# Mutating a nanobody against a bacterial anti-sigma factor antagonist

The target is a bacterial anti-sigma factor antagonist.

Target sequence: MEISEEIKGPALVMTLAGRLDSNTAPLLETRLPSRIEGNPATVIDLSQVSYVSSAGLRILLKGAKVAKASGNRLALCGLAPSVREVFDISGFTAIFAIEPDLVSALAAVG

Starting nanobody, numbered sequentially along the chain: EVQLLESGGGEVQPGGSLRLSCAASGFTYPPDEMSWYRQAPGKQREWVSTIKINGKAWYAESVKGRFTISRDNAKNTLYLQMSSLRAEDTAVYYCAARVYIGPGIFLAPGSSIKYWGQGTLVTVKP

Computed backbone of the complex, before any changes:
Amino acid sequence: MEISEEIKGPALVMTLAGRLDSNTAPLLETRLPSRIEGNPATVIDLSQVSYVSSAGLRILLKGAKVAKASGNRLALCGLAPSVREVFDISGFTAIFAIEPDLVSALAAVG
Amino acid sequence: EVQLLESGGGEVQPGGSLRLSCAASGFTYPPDEMSWYRQAPGKQREWVSTIKINGKAWYAESVKGRFTISRDNAKNTLYLQMSSLRAEDTAVYYCAARVYIGPGIFLAPGSSIKYWGQGTLVTVKP
Repeated sequence: MEISEEIKGPALVMTLAGRLDSNTAPLLETRLPSRIEGNPATVIDLSQVSYVSSAGLRILLKGAKVAKASGNRLALCGLAPSVREVFDISGFTAIFAIEPDLVSALAAVG
Repeated sequence: EVQLLESGGGEVQPGGSLRLSCAASGFTYPPDEMSWYRQAPGKQREWVSTIKINGKAWYAESVKGRFTISRDNAKNTLYLQMSSLRAEDTAVYYCAARVYIGPGIFLAPGSSIKYWGQGTLVTVKP
């Protein structure tokens, strides 16, 4: 899994590519909390993510807790239909701001 | 009724300074965060700076070191101290305030309300 980062206005955009699973989740875990704390808004672009495991969901939930505690904004975008279904079943759609694409996510957090 | 009213705009020479104010009224509590945005003629509105109720602040790269955001929670007023002004700083400057709603860690749509002011014009002469 690769992570790339780009500043767009108030938001840090983290683009993930590949699989977010138990082998790769630690890579996100080492970055995500500090990025959320360090920026008024963070967008996680999942459009290049093919799979999210329960370990991946736990790291995203940790990110949501950091966002709430810091008062900084967090949004997700670009979920593939299979990934979106996992979010729906797990109840994550009630927790996260989830947008269809990056443009919409940037508007939501901006 | 919530209102945000910007003031302090005007004409200034390059290298000059200007202080913008935004008076916030109608809020039960001070907003969780307040921001400045700006829109130059023919351009999209762009983010300038944000400050939280606890005083933590962030700046766009184009204004770092030249602009300082601050807020007075007792007066419910937002400020932008601008220095070393350049022609590219010419824009209508907008105040914005965000109030978070709901309990827990919910970040879904409707978890906050954002309010906008009407803007104040800053012109930096060539």

All structures and outcomes here are computed rather than measured, with each effect judged by comparing predicted interfaces.

## 1. W58F

W58F, in the binder's CDR2, is predicted to strengthen binding. Trp58 lies against target Asn39 and Pro40 and donates a hydrogen bond to the backbone of target Gly38. Phe58 gives up that bond but rests on all three residues. Binder Trp47, Thr50 and Lys52 also gain contacts with target Pro40, while two CDR3 contacts with target Ala64 and Ile95 disappear. The smaller ring may let its neighbours close around the proline. This mutant becomes the current lead.

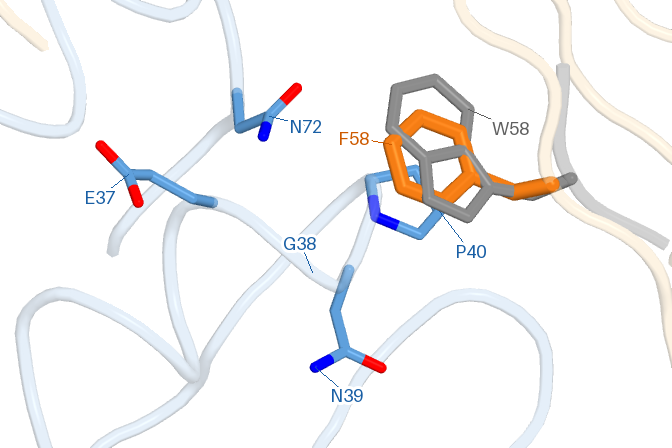
W58F beside target Gly38, Asn39 and Pro40, with the old side chain in gray, the new one in orange and target residues in blue. These views use one predicted model apiece and draw its polar contacts as dashes; only those that persist from model to model count as bonds in the text.

## 2. I105W

I105W, in CDR3, is predicted to be neutral. Ile105 leans on target Lys68, and the larger tryptophan extends to target Ala64, Ala67 and Ile95 as well. Covering more of this helical surface brings no evident benefit, so the current lead keeps isoleucine.

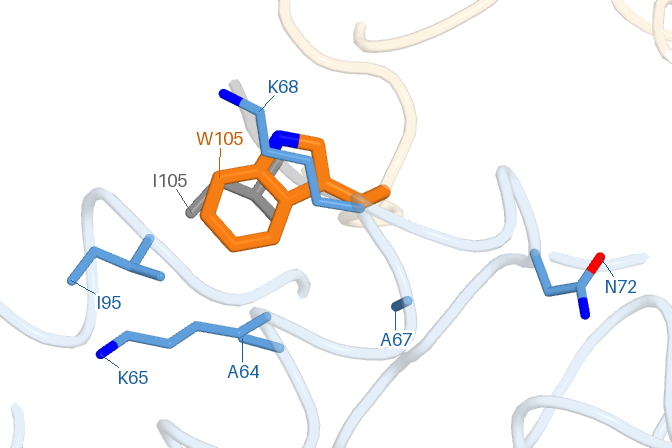
I105W with target Ala64, Ala67, Lys68 and Ile95.

## 3. S111R

The CDR3 mutation S111R is expected to help. Neither serine nor arginine holds a consistent contact with the target here, and the only addition is a hydrogen bond from binder Arg98 to the backbone of target Val109. The contacts do not clearly explain the gain. S111R joins W58F in the current lead.

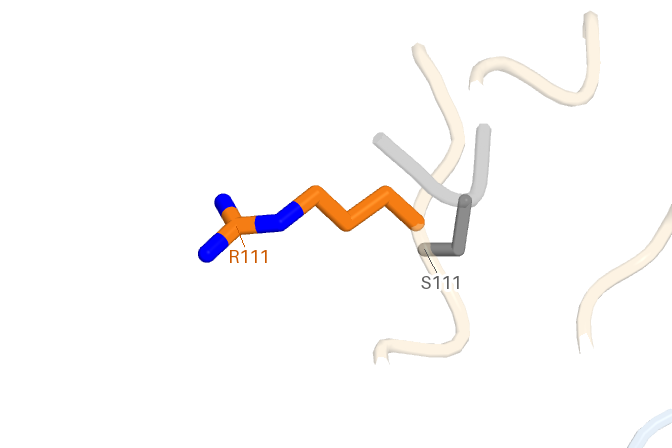
S111R, with no target residue near enough to draw.

## 4. F58W and K114I

With F58W in CDR2 and K114I in CDR3, predicted binding is much weaker. Trp58 recovers its bond to target Gly38, but binder Trp47 and Lys52 lose their hold on target Pro40. Ile114 cannot replace the hydrogen bond from Lys114 to the backbone of target Gly110. The first mutant suggests that tryptophan carries some of the cost, while the share due to K114I is unknown. Both mutations are dropped.

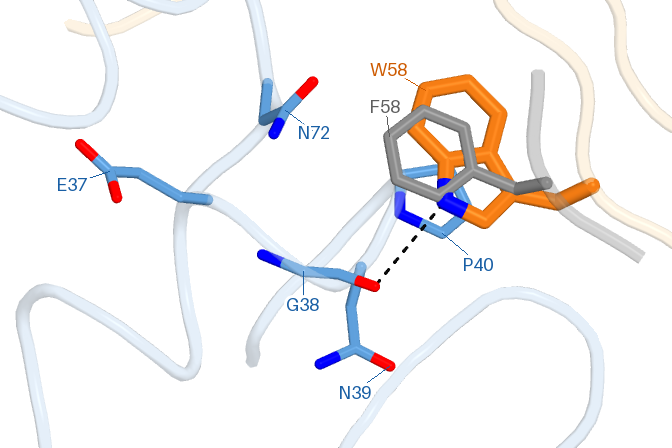
F58W near target Gly38, Asn39 and Pro40.

## 5. F106Q

Predicted binding is essentially unchanged by F106Q in CDR3. Phe106 only grazes target Lys68 and Ile95, whereas Gln106 settles against target Ile95 and Phe96. Since a polar amide can stand in for it, the ring probably contributes little. The current lead stays as it is.

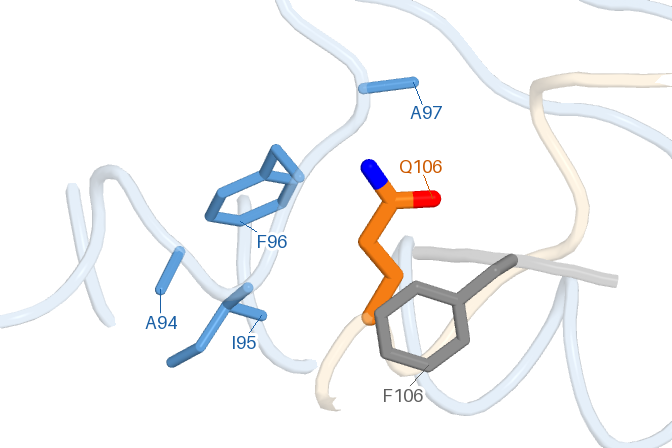
F106Q with target Ala94 through Ala97, the old binder overlaid on the new pose.

## 6. F58L and R98D

Together, F58L in CDR2 and R98D in CDR3 are predicted to be strongly deleterious. Leu58 still reaches target Gly38 and Pro40 but loses Asn39. Binder Arg98 sits beside the similarly charged target Arg73, and Asp98 turns that pairing into a salt bridge. Binder Arg111 gains another with target Glu99, although binder Lys114 loses its hydrogen bond. Better charge matching evidently does not guarantee a better mutant, and this pair alone cannot show which mutation is responsible. Neither is kept.

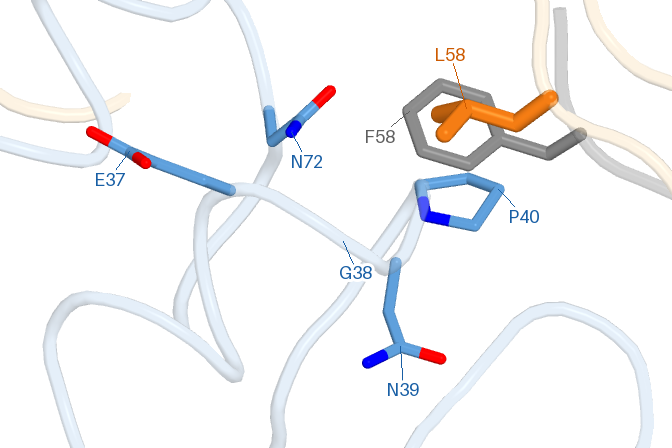
F58L alongside target Gly38, Asn39 and Pro40.

## 7. F58Y and G102T

F58Y in CDR2, paired with G102T in CDR3, is expected to make little difference. Tyr58 preserves the ring's contacts with target Gly38, Asn39 and Pro40, adding hydrogen bonds to target Asn72 and the Glu37 backbone. Binder position 102 has no lasting target contact either way. The new bonds may only repay the cost of taking polar groups out of water. The current lead is unchanged.

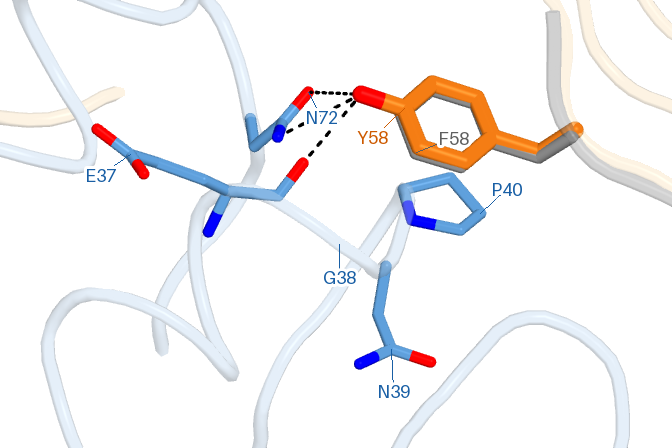
F58Y with target Glu37 through Pro40 and Asn72.

## 8. R98W and A108K

The CDR3 pair R98W and A108K is predicted to weaken binding greatly. Trp98 lies on target Val109 and Gly110, giving up arginine's contact with target Arg73 and its bond to Val109. Lys108 touches target Ala94, Phe96 and Ala97, but lacks the backbone hydrogen bond that joined binder Ala108 to target Ile95. Binder Lys114 loses its bond too. Added bulk may displace the loop, though the two effects cannot be separated. The pair is discarded.

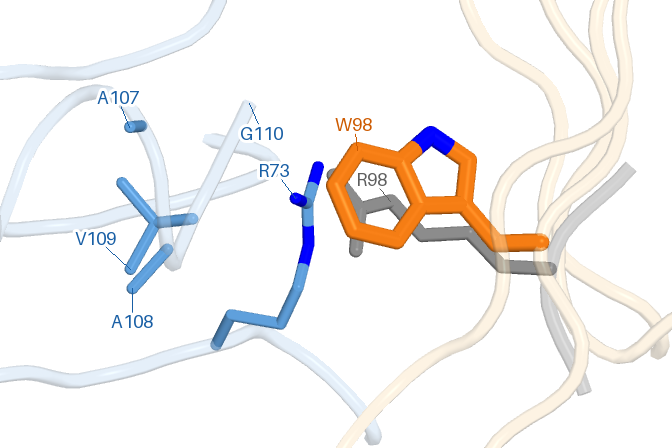
R98W beside target Arg73, Val109 and Gly110.

## 9. Y100D and P109Y

Combining Y100D and P109Y in CDR3 is predicted to be neutral. Tyr100 rests on target Arg73 and bonds to the backbone of target Gly71, while Asp100 forms a salt bridge with Arg73 instead. Pro109 only brushes target Ala97, whereas Tyr109 covers Ala97 and Arg73 and bonds to the backbone of target Ala108. Gains and losses may cancel, and neither mutation is carried forward.

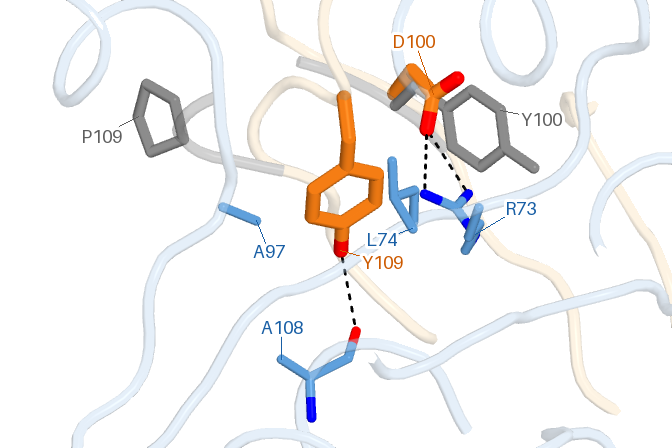
P109Y and Y100D with target Arg73, Leu74, Ala97 and Ala108, the old binder overlaid on the new pose.

## 10. P109K

P109K, in CDR3, is expected to hurt. Proline's light touch on target Ala97 goes, lysine finds no stable partner, and binder Arg98 loses its bond to target Val109. Binder Ile105 does gain contact with target Ala67. Lysine may sacrifice proline's rigidity without the compensating contacts that tyrosine makes. The current lead keeps Pro109.

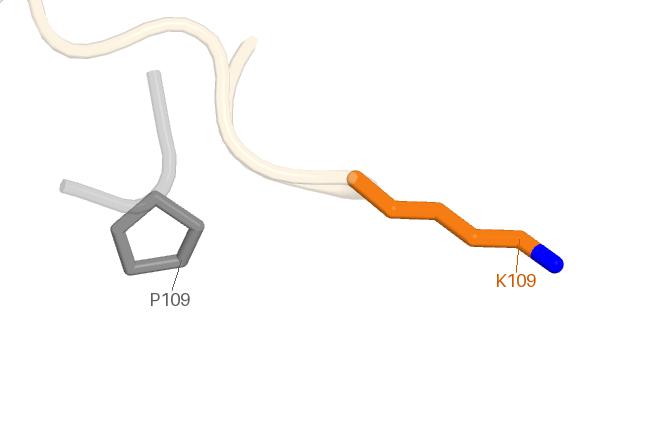
P109K, with the old binder overlaid on the new pose and no target residue close enough to show.

## 11. I101L

With I101L in CDR3, predicted binding stays about the same. Neither isomer makes a persistent target contact, so moving the side chain's branch point has little to act on at the interface. Ile101 remains.

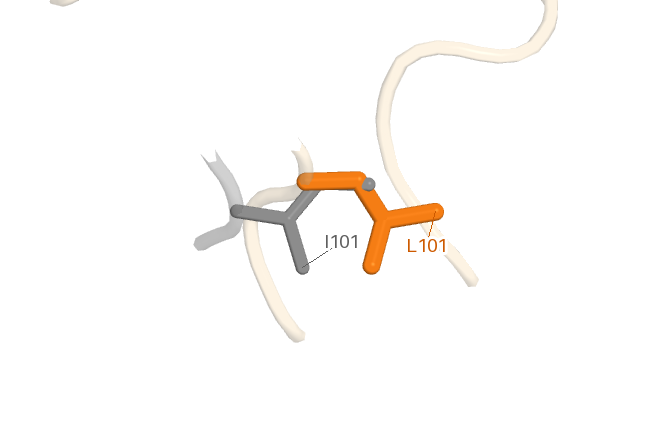
I101L, with no target residue within drawing range.

## 12. G110A

G110A, in the binder's CDR3, is predicted to be deleterious. Glycine and alanine both just skim target Ala97, but elsewhere binder Glu33 loses its salt bridge with target Arg73, and binder Lys52 no longer lies near that arginine. Glycine allows tight spacing and backbone angles that alanine disfavors, so the added methyl may disturb the arrangement around Arg73. Glycine is retained.

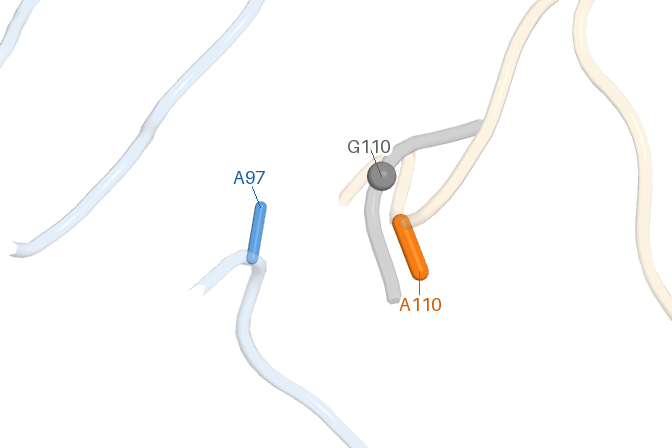
G110A next to target Ala97.

## 13. I105T

Predicted binding is weaker with the CDR3 mutation I105T. Isoleucine's packing against target Lys68 gives way to a hydrogen bond from the binder's backbone to that residue. Because tryptophan is tolerated here, the position seems to prefer a sizeable nonpolar side chain that can lie along the lysine's hydrocarbon stem. The current lead keeps Ile105.

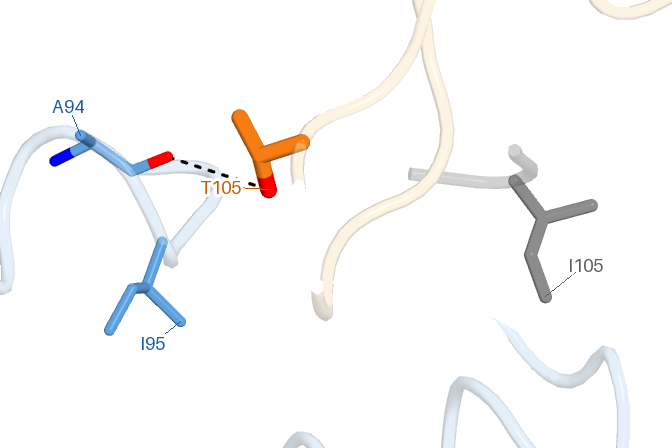
I105T with target Ala94 and Ile95, the old binder overlaid on the new pose.

## 14. L107V

L107V, in CDR3, is expected neither to help nor to hurt. Both side chains sit against target Ile95, suggesting that the shorter valine supplies enough nonpolar surface for this contact. The mutation is not adopted.

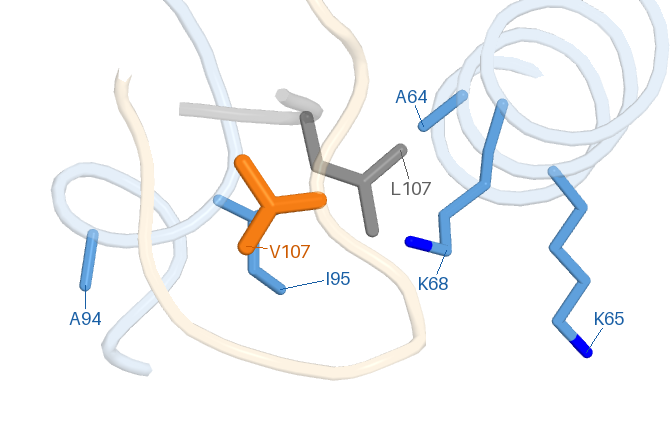
L107V among target Ala64, Lys68, Ala94 and Ile95.

## 15. K52L and F58V

The CDR2 pair K52L and F58V is expected to hurt severely. In the current lead, Lys52 bonds to the backbones of target Pro40 and Gly71 and lies against Pro40 and Asn72, while binder Phe58 covers target Gly38 through Pro40. The mutant cannot be placed reliably on the target, so its contacts are unknown. Losing both a hydrogen bond donor and a broad ring plausibly undermines this patch. Neither mutation is kept.

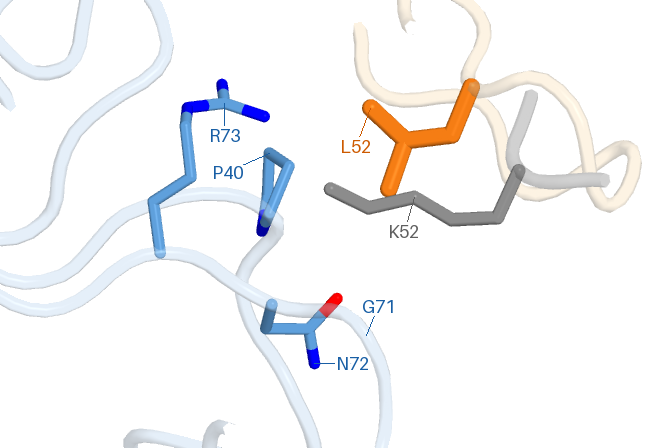
K52L with target Pro40, Gly71, Asn72 and Arg73.

## 16. F58L

On its own, F58L in CDR2 is predicted to weaken binding greatly. Leucine again touches target Gly38 and Pro40 but misses Asn39. Despite some new contacts elsewhere, binder Tyr37, Trp47 and Thr50 lose theirs with target Gly110, Gly9 and Pro40, respectively. A flat ring appears to seat the binder in a way that a branched chain cannot. This mutation could be enough to explain mutant 6, and Phe58 stays.

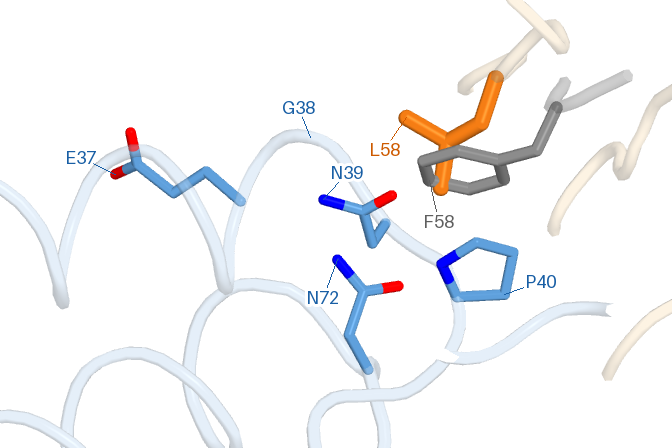
F58L facing target Glu37 through Pro40 and Asn72.

## 17. F106Y and K114A

F106Y and K114A, both in CDR3, are predicted to be neutral together. Tyr106 makes the same glancing contact with target Lys68 and Ile95 as phenylalanine. Ala114 gives up the hydrogen bond to target Gly110, and binder Arg98 loses its bond to target Val109. Those bonds therefore look dispensable, at least in this combination. The current lead is unchanged.

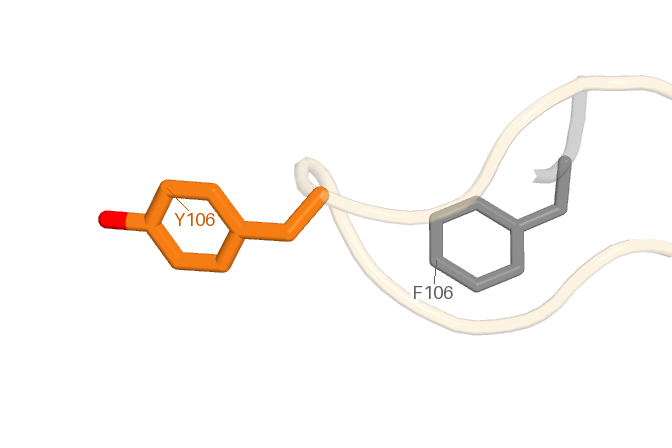
F106Y, with the old binder overlaid on the new pose and no target residue near enough to draw.

## 18. F58M and L107H

With F58M in CDR2 and L107H in CDR3, predicted binding is far weaker. Flexible methionine replaces the ring lying on target Gly38 through Pro40, and the more polar histidine replaces the leucine on target Ile95. No dependable arrangement of the complex emerges, leaving no new contacts to interpret. Ring loss is a likely contributor, given mutant 16, but histidine's role is unresolved. Both are dropped.

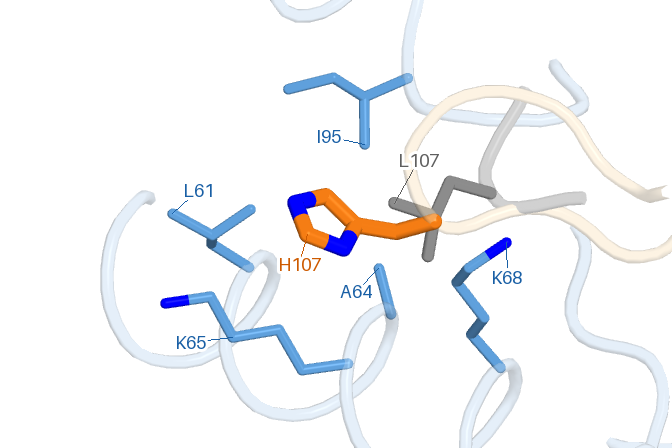
L107H with target Leu61, Ala64, Lys68 and Ile95.

## 19. R98D and F106M

The CDR3 pair R98D and F106M is predicted to be beneficial. Asp98 replaces arginine's like-charge contact with target Arg73, and its bond to target Val109, with a salt bridge to Arg73. Binder Ser112 and the backbone of binder Gly110 also bond to Arg73, and binder Arg111 pairs with target Glu99. Binder Lys52 is no longer close to Arg73, and Lys114 loses its hydrogen bond.

Met106 stays peripheral, brushing target Lys68, Ala94 and Ile95. The contacts suggest that charge matching pays off with binder Phe58 in place, although neither mutation is tested alone. Both are carried forward.

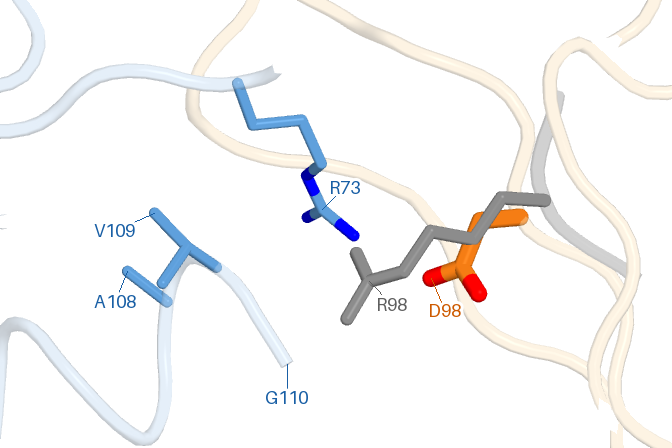
R98D with target Arg73, Ala108, Val109 and Gly110.

## The final design

Mutant 19 is the best design overall. It carries W58F, R98D, F106M and S111R, its complex is modelled with confidence, and its predicted binding is much stronger than that of the starting nanobody.

Final sequence: EVQLLESGGGEVQPGGSLRLSCAASGFTYPPDEMSWYRQAPGKQREWVSTIKINGKAFYAESVKGRFTISRDNAKNTLYLQMSSLRAEDTAVYYCAADVYIGPGIMLAPGRSIKYWGQGTLVTVKP

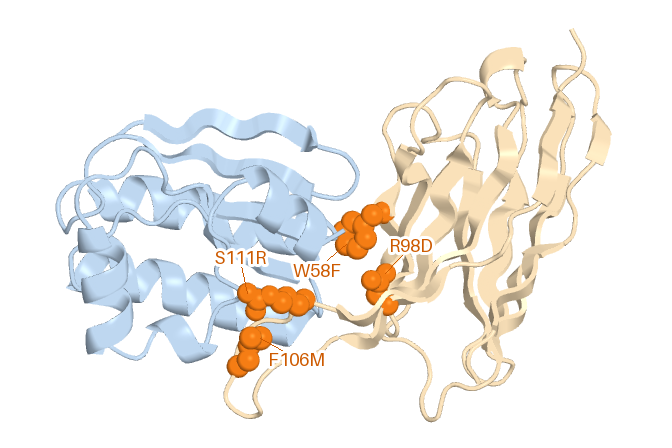
The whole final complex, with the target in pale blue, the binder in pale orange and the side chains that differ from the start as orange spheres.

## What this target wants from a binder

The clearest predicted preference is for a single aromatic ring at binder position 58, over target Gly38, Asn39 and Pro40. Phenylalanine is favored over tryptophan, and tyrosine appears acceptable. Binder Trp47, Thr50 and Lys52 complete the patch around Pro40, with the lysine donating hydrogen bonds to the target backbone. Their individual contributions are not isolated.

Around target Arg73, the predictions favor acidic side chains and hydrogen bond acceptors. The final binder supplies Glu33, Asp98, Ser112 and the Gly110 backbone, while Tyr100 lies against the arginine. Arginine is favored over serine at binder position 111, where it ultimately pairs with target Glu99.

Elsewhere in CDR3, the predictions favor a sizeable nonpolar residue at 105 and accept leucine or valine at 107, against target Ile95. They also support keeping binder Ala108, Pro109 and Gly110, a compact stretch whose proline forms a backbone hydrogen bond with target Leu74 in the final model. Binder positions 101, 102 and 106 appear tolerant of the mutations tried.

The predictions argue most strongly against losing the ring at 58, since every such mutant fares much worse. They also disfavor threonine at 105, lysine at 109, alanine at 110 and the bulky combination of Trp98 and Lys108. Extra contacts alone are often predicted to be neutral, and the favored design is one that preserves the fit around target Pro40 while complementing the charge of target Arg73.